Q: The target is an SCP-like protein from Ancylostoma duodenale, and its sequence is: MASGPARRASKMRRLGYDCAAEKSAYEAAKKCLITPSSPANYDENMRHTNIKVDQITAAGRGSNGWWNEVNNLHMNQDATMNRYHSSLGIPNFANMAWDSHAKLGCAVVNCKTFWNVVCHYTPKTRNDGNQMYKMGPQCRRCRDYGNPSCSQSDGLCNAT

The starting minibinder is: SRFSSGRLSRRLSREFPAERARGLPFLARLVERAFRRRYGYGRRSYEDLYRYARRRLREFFSEDEILAFFFFFFLS

Predicted starting complex, target first:
């Protein structure tokens, strides 16, 4: 089966850091749950990482683990209109690449036998059937965020 | 649709480095806290903080990604 490269995001914004989201992520992380929580106001990423590494390494490996969910995915973006469904098995990747997320806050908590790495994204907009990001040439739709400015060096919209 | 284009793949880190790096604000705060705990306020130049961040984050992000974010996050 032939396939081309992944479609570009016609808008993808830099994320602002949010103290309320951080507090929410911390409260979820300190519960040290085996399965992800279901916060009412945030989309959540969670990953347990090796307790033997330091906190910074744990956070970085957590983020890589979320992104790398896509390694096992075989999705035709054109045929599916880049729509998210929970059956795809990429919930954490989808939150990282969700074009309507504006802010995040995160925590890395020592749960004695593992680091619990948790990020909360706001607004809570990830739902089955919705597009992960609008496909198209980079920067094309930055004005949808209320600011047409775009960084040509990396293709992210400058809206906050 | 059998001859479709556009596929999510494991190469996305090379294709979408900026999107992957959207988590940098979180990591930068952890690095800053660790730097301040270790060196205190006596070593507070942004250049020293940036060099510390490069050592800790280069496993995960390129130098350009770390540099661009640090100037945006700390110097804006």
């Amino acid at each position: 089966m032939a396939s081309g490269p992944a479609r570009r995001a016609s808008k993808m914004r830099r994320l602002g850091y949010d103290c309320a989201a951080e507090k929410s992520a911390y409260e979820a992380a300190k519960k040290c749950l085996i399965t992800p929580s279901s916060p009412a106001n945030y989309d959540e990423n969670m990953r347990h990482t090796n307790i033997k590494v330091d906190q910074i390494t744990a956070a970085g490996r957590g983020s890589n683990g979320w992104w790398n969910e896509v390694n096992n995915l075989h999705m035709n973006q054109d045929a599916t209109m880049n729509r998210y469904h929970s059956s795809l098995g990429i919930p954490n990747f989808a939150n990282m690449a969700w074009d309507s997320h504006a802010k995040l806050g995160c925590a890395v908590v020592n749960c004695k036998t593992f680091w619990n790495v948790v990020c909360h994204y706001t607004p809570k907009t990830r739902n089955d059937g919705n597009q992960m990001y609008k496909m198209g040439p980079q920067c094309r739709r930055c004005r949808d965020y209320g600011n047409p400015s775009c960084s040509q060096s990396d293709g992210l919209c400058n809206a906050t | 649709s059998r001859f479709s284009s556009g596929r999510l793949s494991r190469r996305l880190s090379r294709e979408f480095p900026a999107e992957r790096a959207r988590g940098l604000p979180f990591l930068a705060r952890l690095v800053e806290r660790a730097f301040r705990r270790r060196y205190g306020y006596g070593r507070r130049s942004y250049e020293d903080l940036y060099r510390y961040a490069r050592r800790r984050l280069r496993e995960f992000f390129s130098e350009d990604e770390i540099l661009a974010f640090f100037f945006f996050f700390f110097l804006s």

Where do they meet?

A: The binder's first helix lies across the target's helical residues I56, A59 and W67 and strand residues C106, V108 and C119, reaching loop residues M12 and L15. Its second helix sits by target D54, T57 and R61. All structures and binding outcomes here are computed, not measured.

Q: Round 1 tries S13V, F26D and R33E on the binder. What happens?

A: The result is a much poorer predicted binder, with no reliable pose. Binder F26 lay on target A59, C106, V108, V117 and C119, a nonpolar surface that probably rejects aspartate. The other substitutions remove a hydrogen bond to target W67 and put an acid by target E22, so blame may be shared.

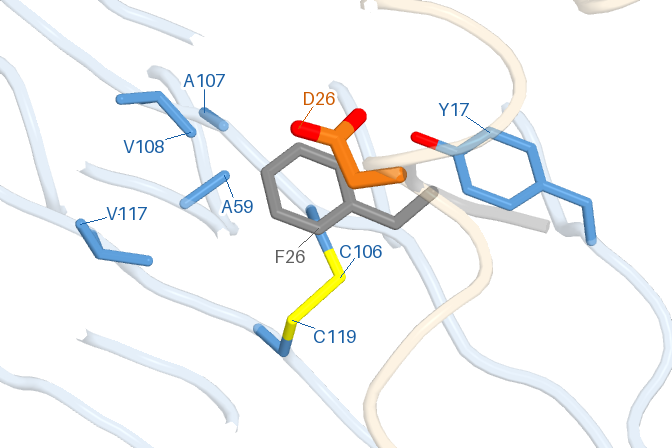
F26D near target A59, C106, V108 and C119, with the old side chain gray, the new one orange and target residues blue. Dashes in these pictures mark polar contacts in a single prediction; a bond that most other predictions lack is treated as absent in the text.

Q: What about E19Q, R20Q and G23M?

A: They outperform in silico and become the baseline. The pose shifts, and methionine reaches target S63, W66, M96 and L104, plausibly filling space glycine left empty. Both glutamines stay against target W67, and binder Q19 adds target A97. No substitution can be credited alone.

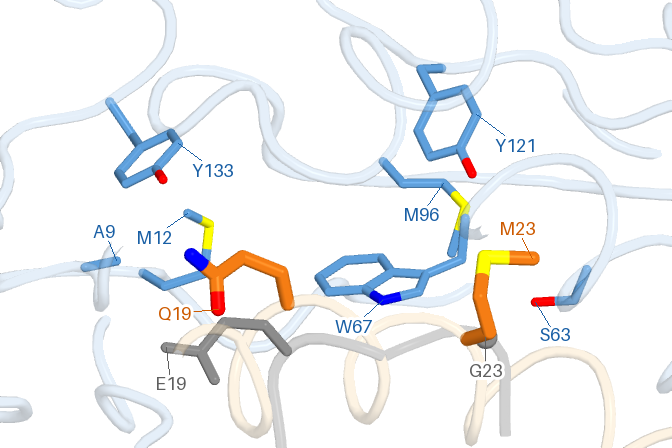
E19Q and G23M among target M12, S63, W67 and M96.

Q: And S13A, D64E and A68S?

A: The set is predicted to be neutral, so the baseline stays. Binder A13 only grazes target W67, while E64 and S68 brush target S153 much as their predecessors did.

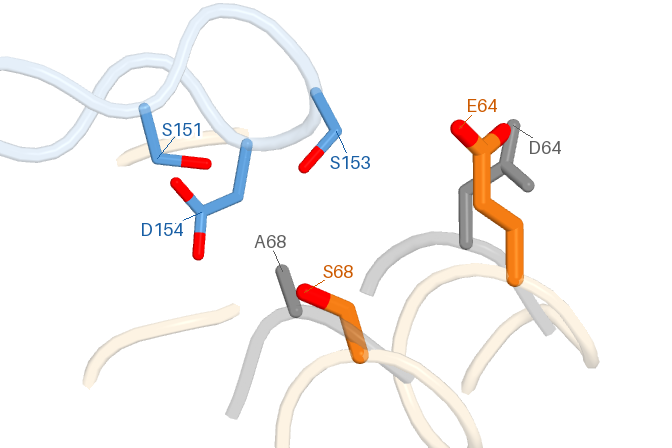
A68S and D64E beside target S151, S153 and D154.

Q: How do E15Q, F26E and L57G fare?

A: They bring a large predicted loss, and no dependable pose emerges. Again an acid replaces the ring on the target's nonpolar strands. Glycine may also loosen the binder's second helix.

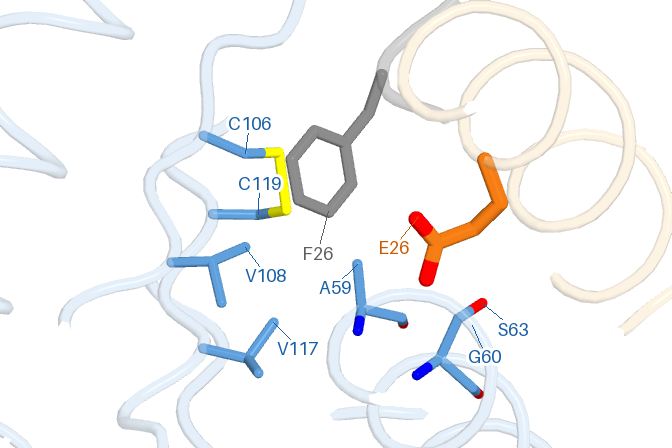
F26E laid onto the earlier pose, near target A59, C106, V108 and C119.

Q: Round 5 brings L12F, L27A and F69W. The outcome?

A: This is a poorer predicted binder. Shortening binder L27 gives up its contact with target A59, a possible cause. The larger rings offer little back: binder F12 skims target N71, and W69 finds no lasting partner.

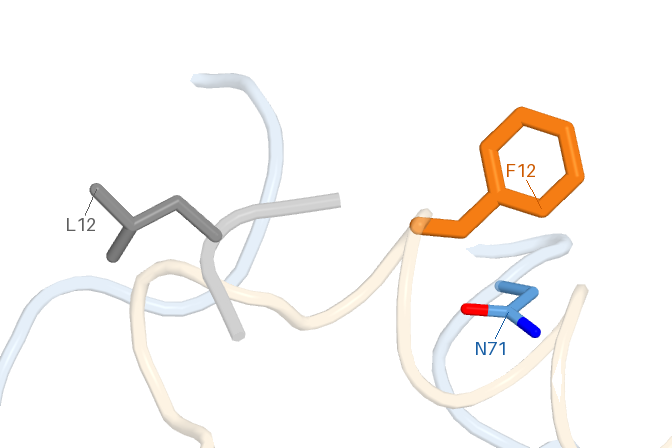
L12F by target N71, with the old binder laid onto the new pose.

Q: What comes of P17E, P25S and R29F?

A: They are predicted to be strongly deleterious, leaving the pose uncertain. Binder P25 rested on target L15, Y17 and L104, while R29 lay against Y17 and paired with E22 on the target. Serine offers less nonpolar surface and phenylalanine has no charge, so either could matter.

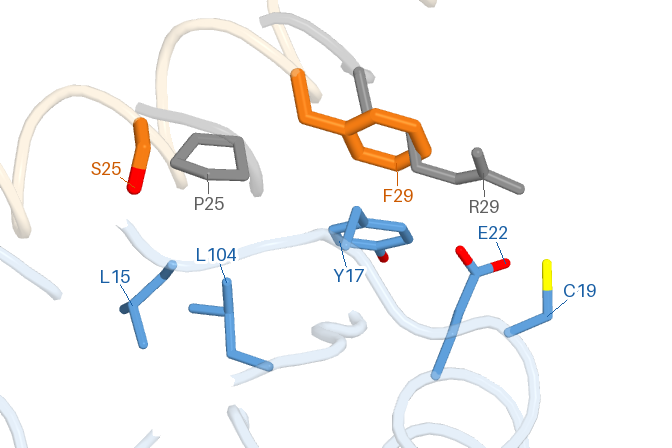
R29F and P25S near target L15, Y17, E22 and L104.

Q: And E15P, R43P and A68S?

A: The variant underperforms in silico. Binder E15 touched target P5 and shared a backbone hydrogen bond with target R8; proline, which lacks an amide hydrogen, keeps neither contact. Binder S68 gains hydrogen bonds to target S151 and S153, apparently without compensating. Position 43 stays clear of the target.

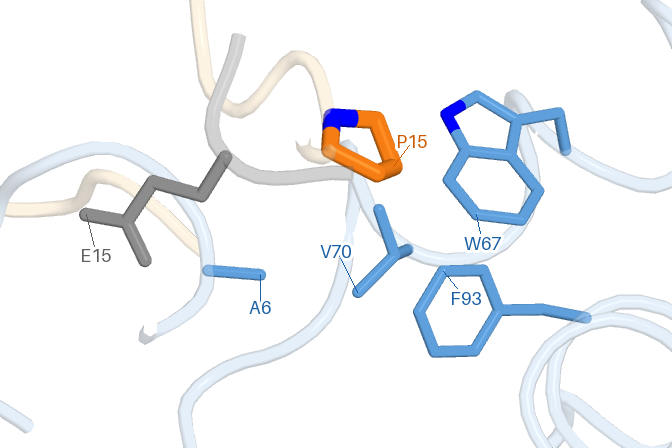
E15P with target A6, W67, V70 and F93, the old binder laid onto the new pose.

Q: What do Q19R, R29F and R56M do?

A: They are predicted to be very harmful. Binder R19 keeps target W67 but loses M12 and A97, suggesting a poor fit there. Binder F29 leaves target Y17 and E22, and M56 retains target I56 without the salt bridge to D54.

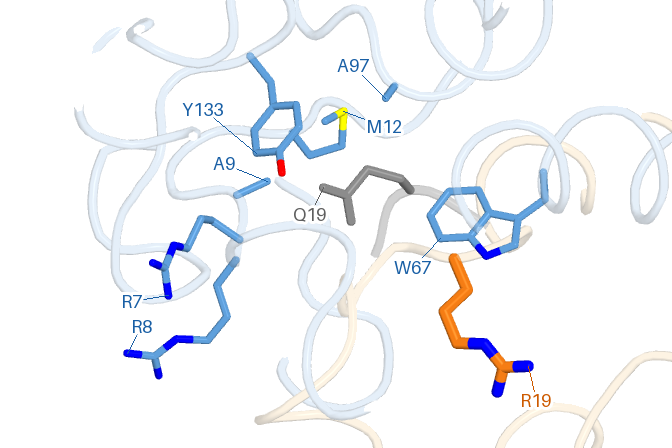
Q19R among target R8, M12, W67 and A97.

Q: How about R10T, R22K and R56L?

A: A large predicted loss follows. Binder R22 hydrogen-bonded to the target backbone at R13, M96, W98 and H101; lysine keeps only the M96 bond, probably because its amine cannot span what arginine's broad tip does. Binder L56 also drops the pairing with target D54, while position 10 makes no stable contact.

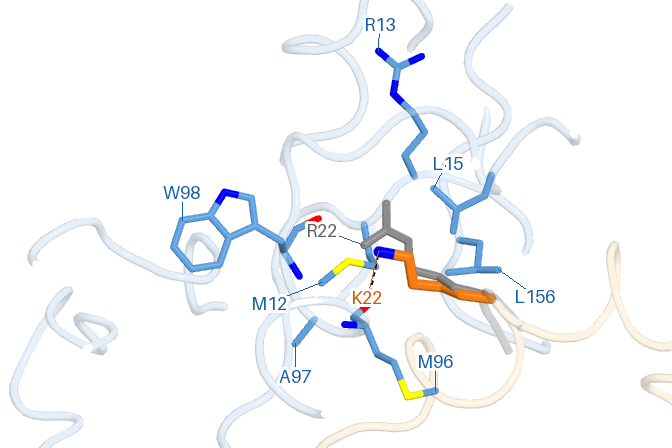
R22K beside target R13, M96 and W98.

Q: Round 10 is Q20R, P25R and F60Y. What is predicted?

A: It underperforms badly in silico. Binder R25 trades proline's nonpolar contacts for a hydrogen bond to the target's L15 backbone, and Y60 bonds to target R61 but leaves T57. Binder R20 stays on target W67. The pose shifts and binder M23 loses target W66 and L104, so lost packing may outweigh the new bonds.

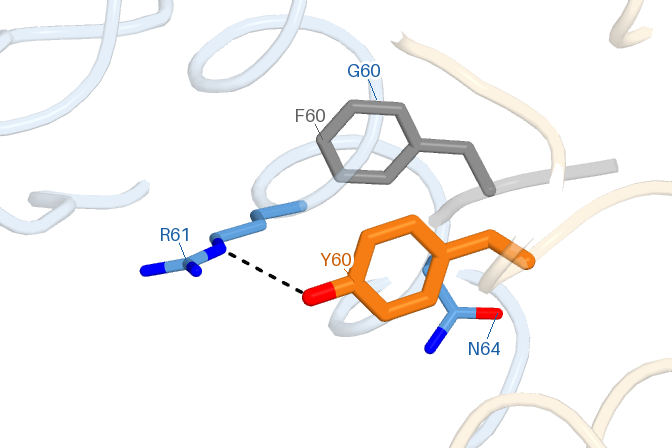
F60Y near target G60, R61 and N64, with the old binder laid onto the new pose.

Q: And L27Y, R33Q and R56H?

A: That makes a far poorer predicted binder. Binder Y27 adds target G60 and a hydrogen bond to S63, but the pose moves, perhaps to accommodate its bulk. Binder Q33 and H56 forfeit salt bridges to target E22 and D54, respectively.

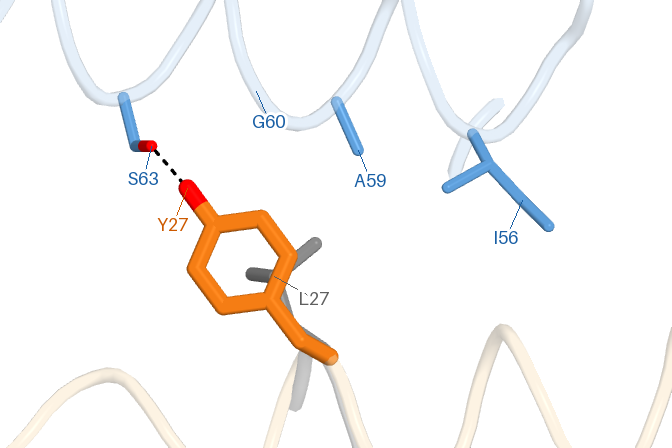
L27Y beside target A59, G60 and S63.

Q: What happens with R11K, R56K and E65Q?

A: They are predicted to be harmless but no help, and the baseline stands. Binder K11 stays off the target, and Q65 eases away from target D154. Binder K56 keeps target I56 without the D54 salt bridge, so losing that bridge alone probably doesn't explain the earlier losses.

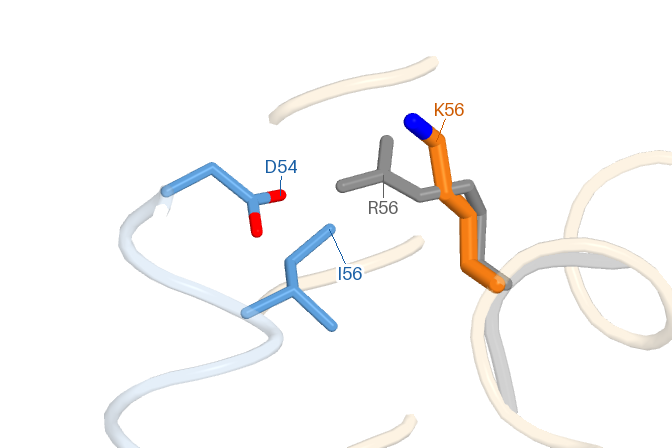
R56K next to target D54 and I56.

Q: How do A21G, R22E and F60M turn out?

A: They are predicted to be severely deleterious, and the binder cannot be placed reliably. Glutamate cannot donate the hydrogen bonds binder R22 gave the target backbone. Glycine may also weaken the first helix, and methionine replaces the ring lying on target T57, G60 and R61.

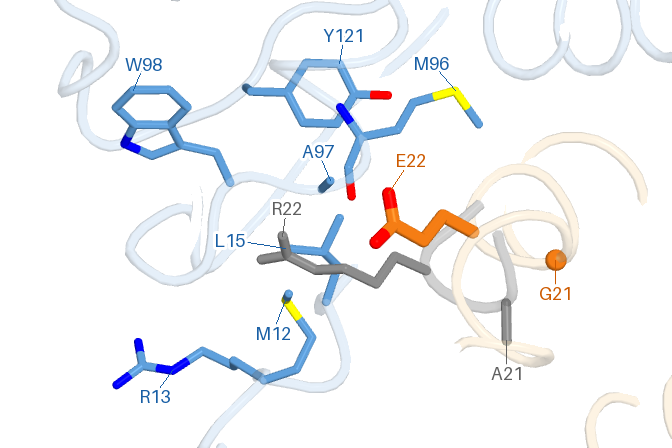
R22E and A21G near target R13, M96 and W98.

Q: And Q20E, F26R and A68R?

A: The predicted loss is large, with no trustworthy pose. Binder position 26 now carries a positive charge, which seems to suit the nonpolar patch no better than a negative one. The charges replacing binder Q20, by target W67, and A68, by target D154, may contribute.

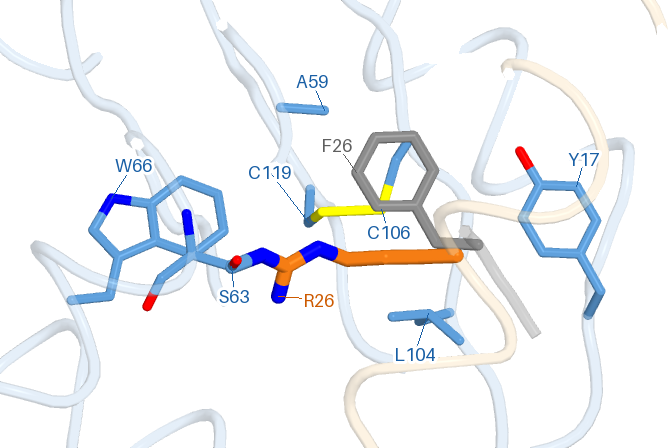
F26R among target Y17, A59, C106 and C119.

Q: Round 15 tries S1V, L12W and Q19L. Any change?

A: The predicted effect is neutral, so the baseline holds. Binder W12 spreads over target W67, V70 and F93, and L19 exchanges target M12 for F93 and M96, while V1 stays out of contact. Meanwhile binder M23 loses target M96 and L104, which may offset the added packing.

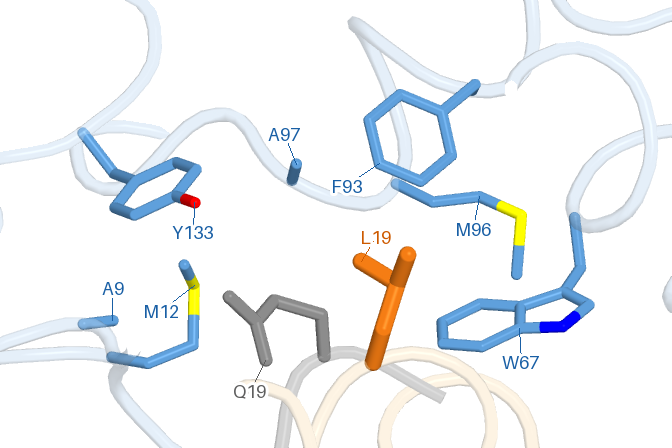
Q19L among target W67, F93, M96 and A97.

Q: What about S13A, M23W and I66F?

A: They give a better predicted binder and are carried forward. In a shifted pose, binder W23 rests on target A59 and S63, while A13 forms a backbone hydrogen bond with target S153 and touches D154. Binder F66 has no lasting target contact. S13A was in an earlier neutral set, so tryptophan may drive the gain, though nothing isolates it.

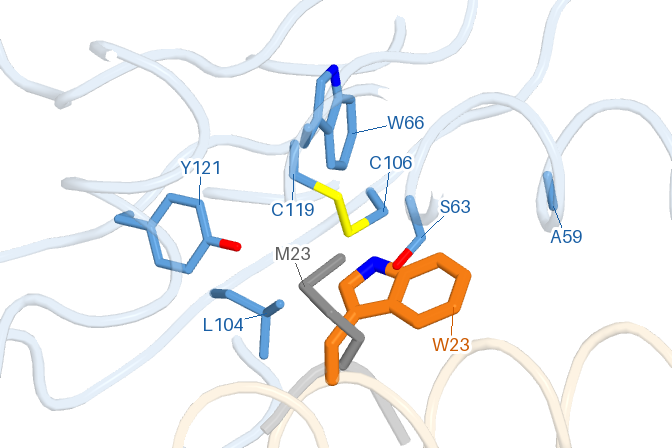
M23W near target A59, S63, W66 and L104.

Q: And Q20E, W23M and R29F?

A: They are predicted to be very harmful, and no convincing pose remains. Binder Q20 lay on target M1 and W67, and R29 on target Y17. Methionine served at position 23 in the previous baseline, so suspicion falls more on Q20E and R29F, both seen in earlier large losses.

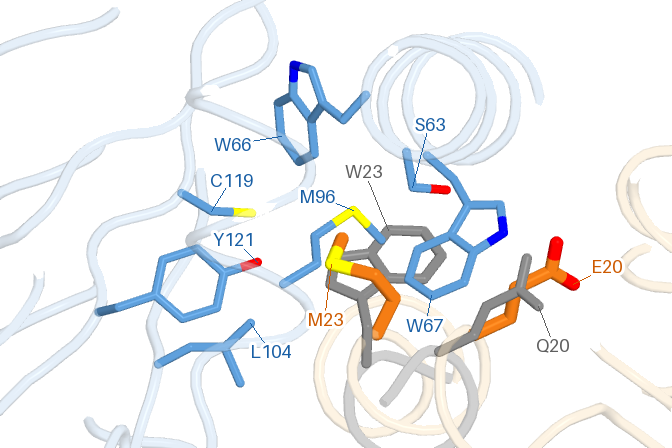
W23M and Q20E near target S63, W66, W67 and M96.

Q: Which design is best overall?

A: Round 16's, a far better predicted binder than the start, with a confidently modelled interface. It carries S13A, E19Q, R20Q, G23W and I66F: SRFSSGRLSRRLAREFPAQQARWLPFLARLVERAFRRRYGYGRRSYEDLYRYARRRLREFFSEDEFLAFFFFFFLS

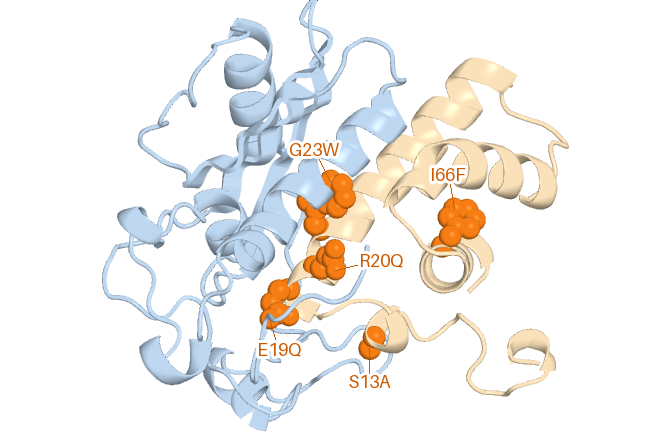
The final complex, with the target pale blue, the binder pale orange and side chains that differ from the start as orange spheres.

Q: What does this target want from a binder?

A: Since substitutions came in groups, each preference is an inference. The predictions favor a first helix with arginine at 22 to bond with the target backbone at R13, M96 and W98, and phenylalanine at 26 against target C106 and V108. They favor a large nonpolar side chain at 23 by target S63, uncharged residues at 19 and 20 by target W67, and arginine at 29 against target Y17. On the second helix, F60 covers target T57 to R61, and either arginine or lysine suits position 56 by target I56.

They disfavor charge at binder position 26, replacing R22 or P25, glutamate at 20 and phenylalanine at 29. Extra hydrogen bonds are not expected to help when they cost existing packing.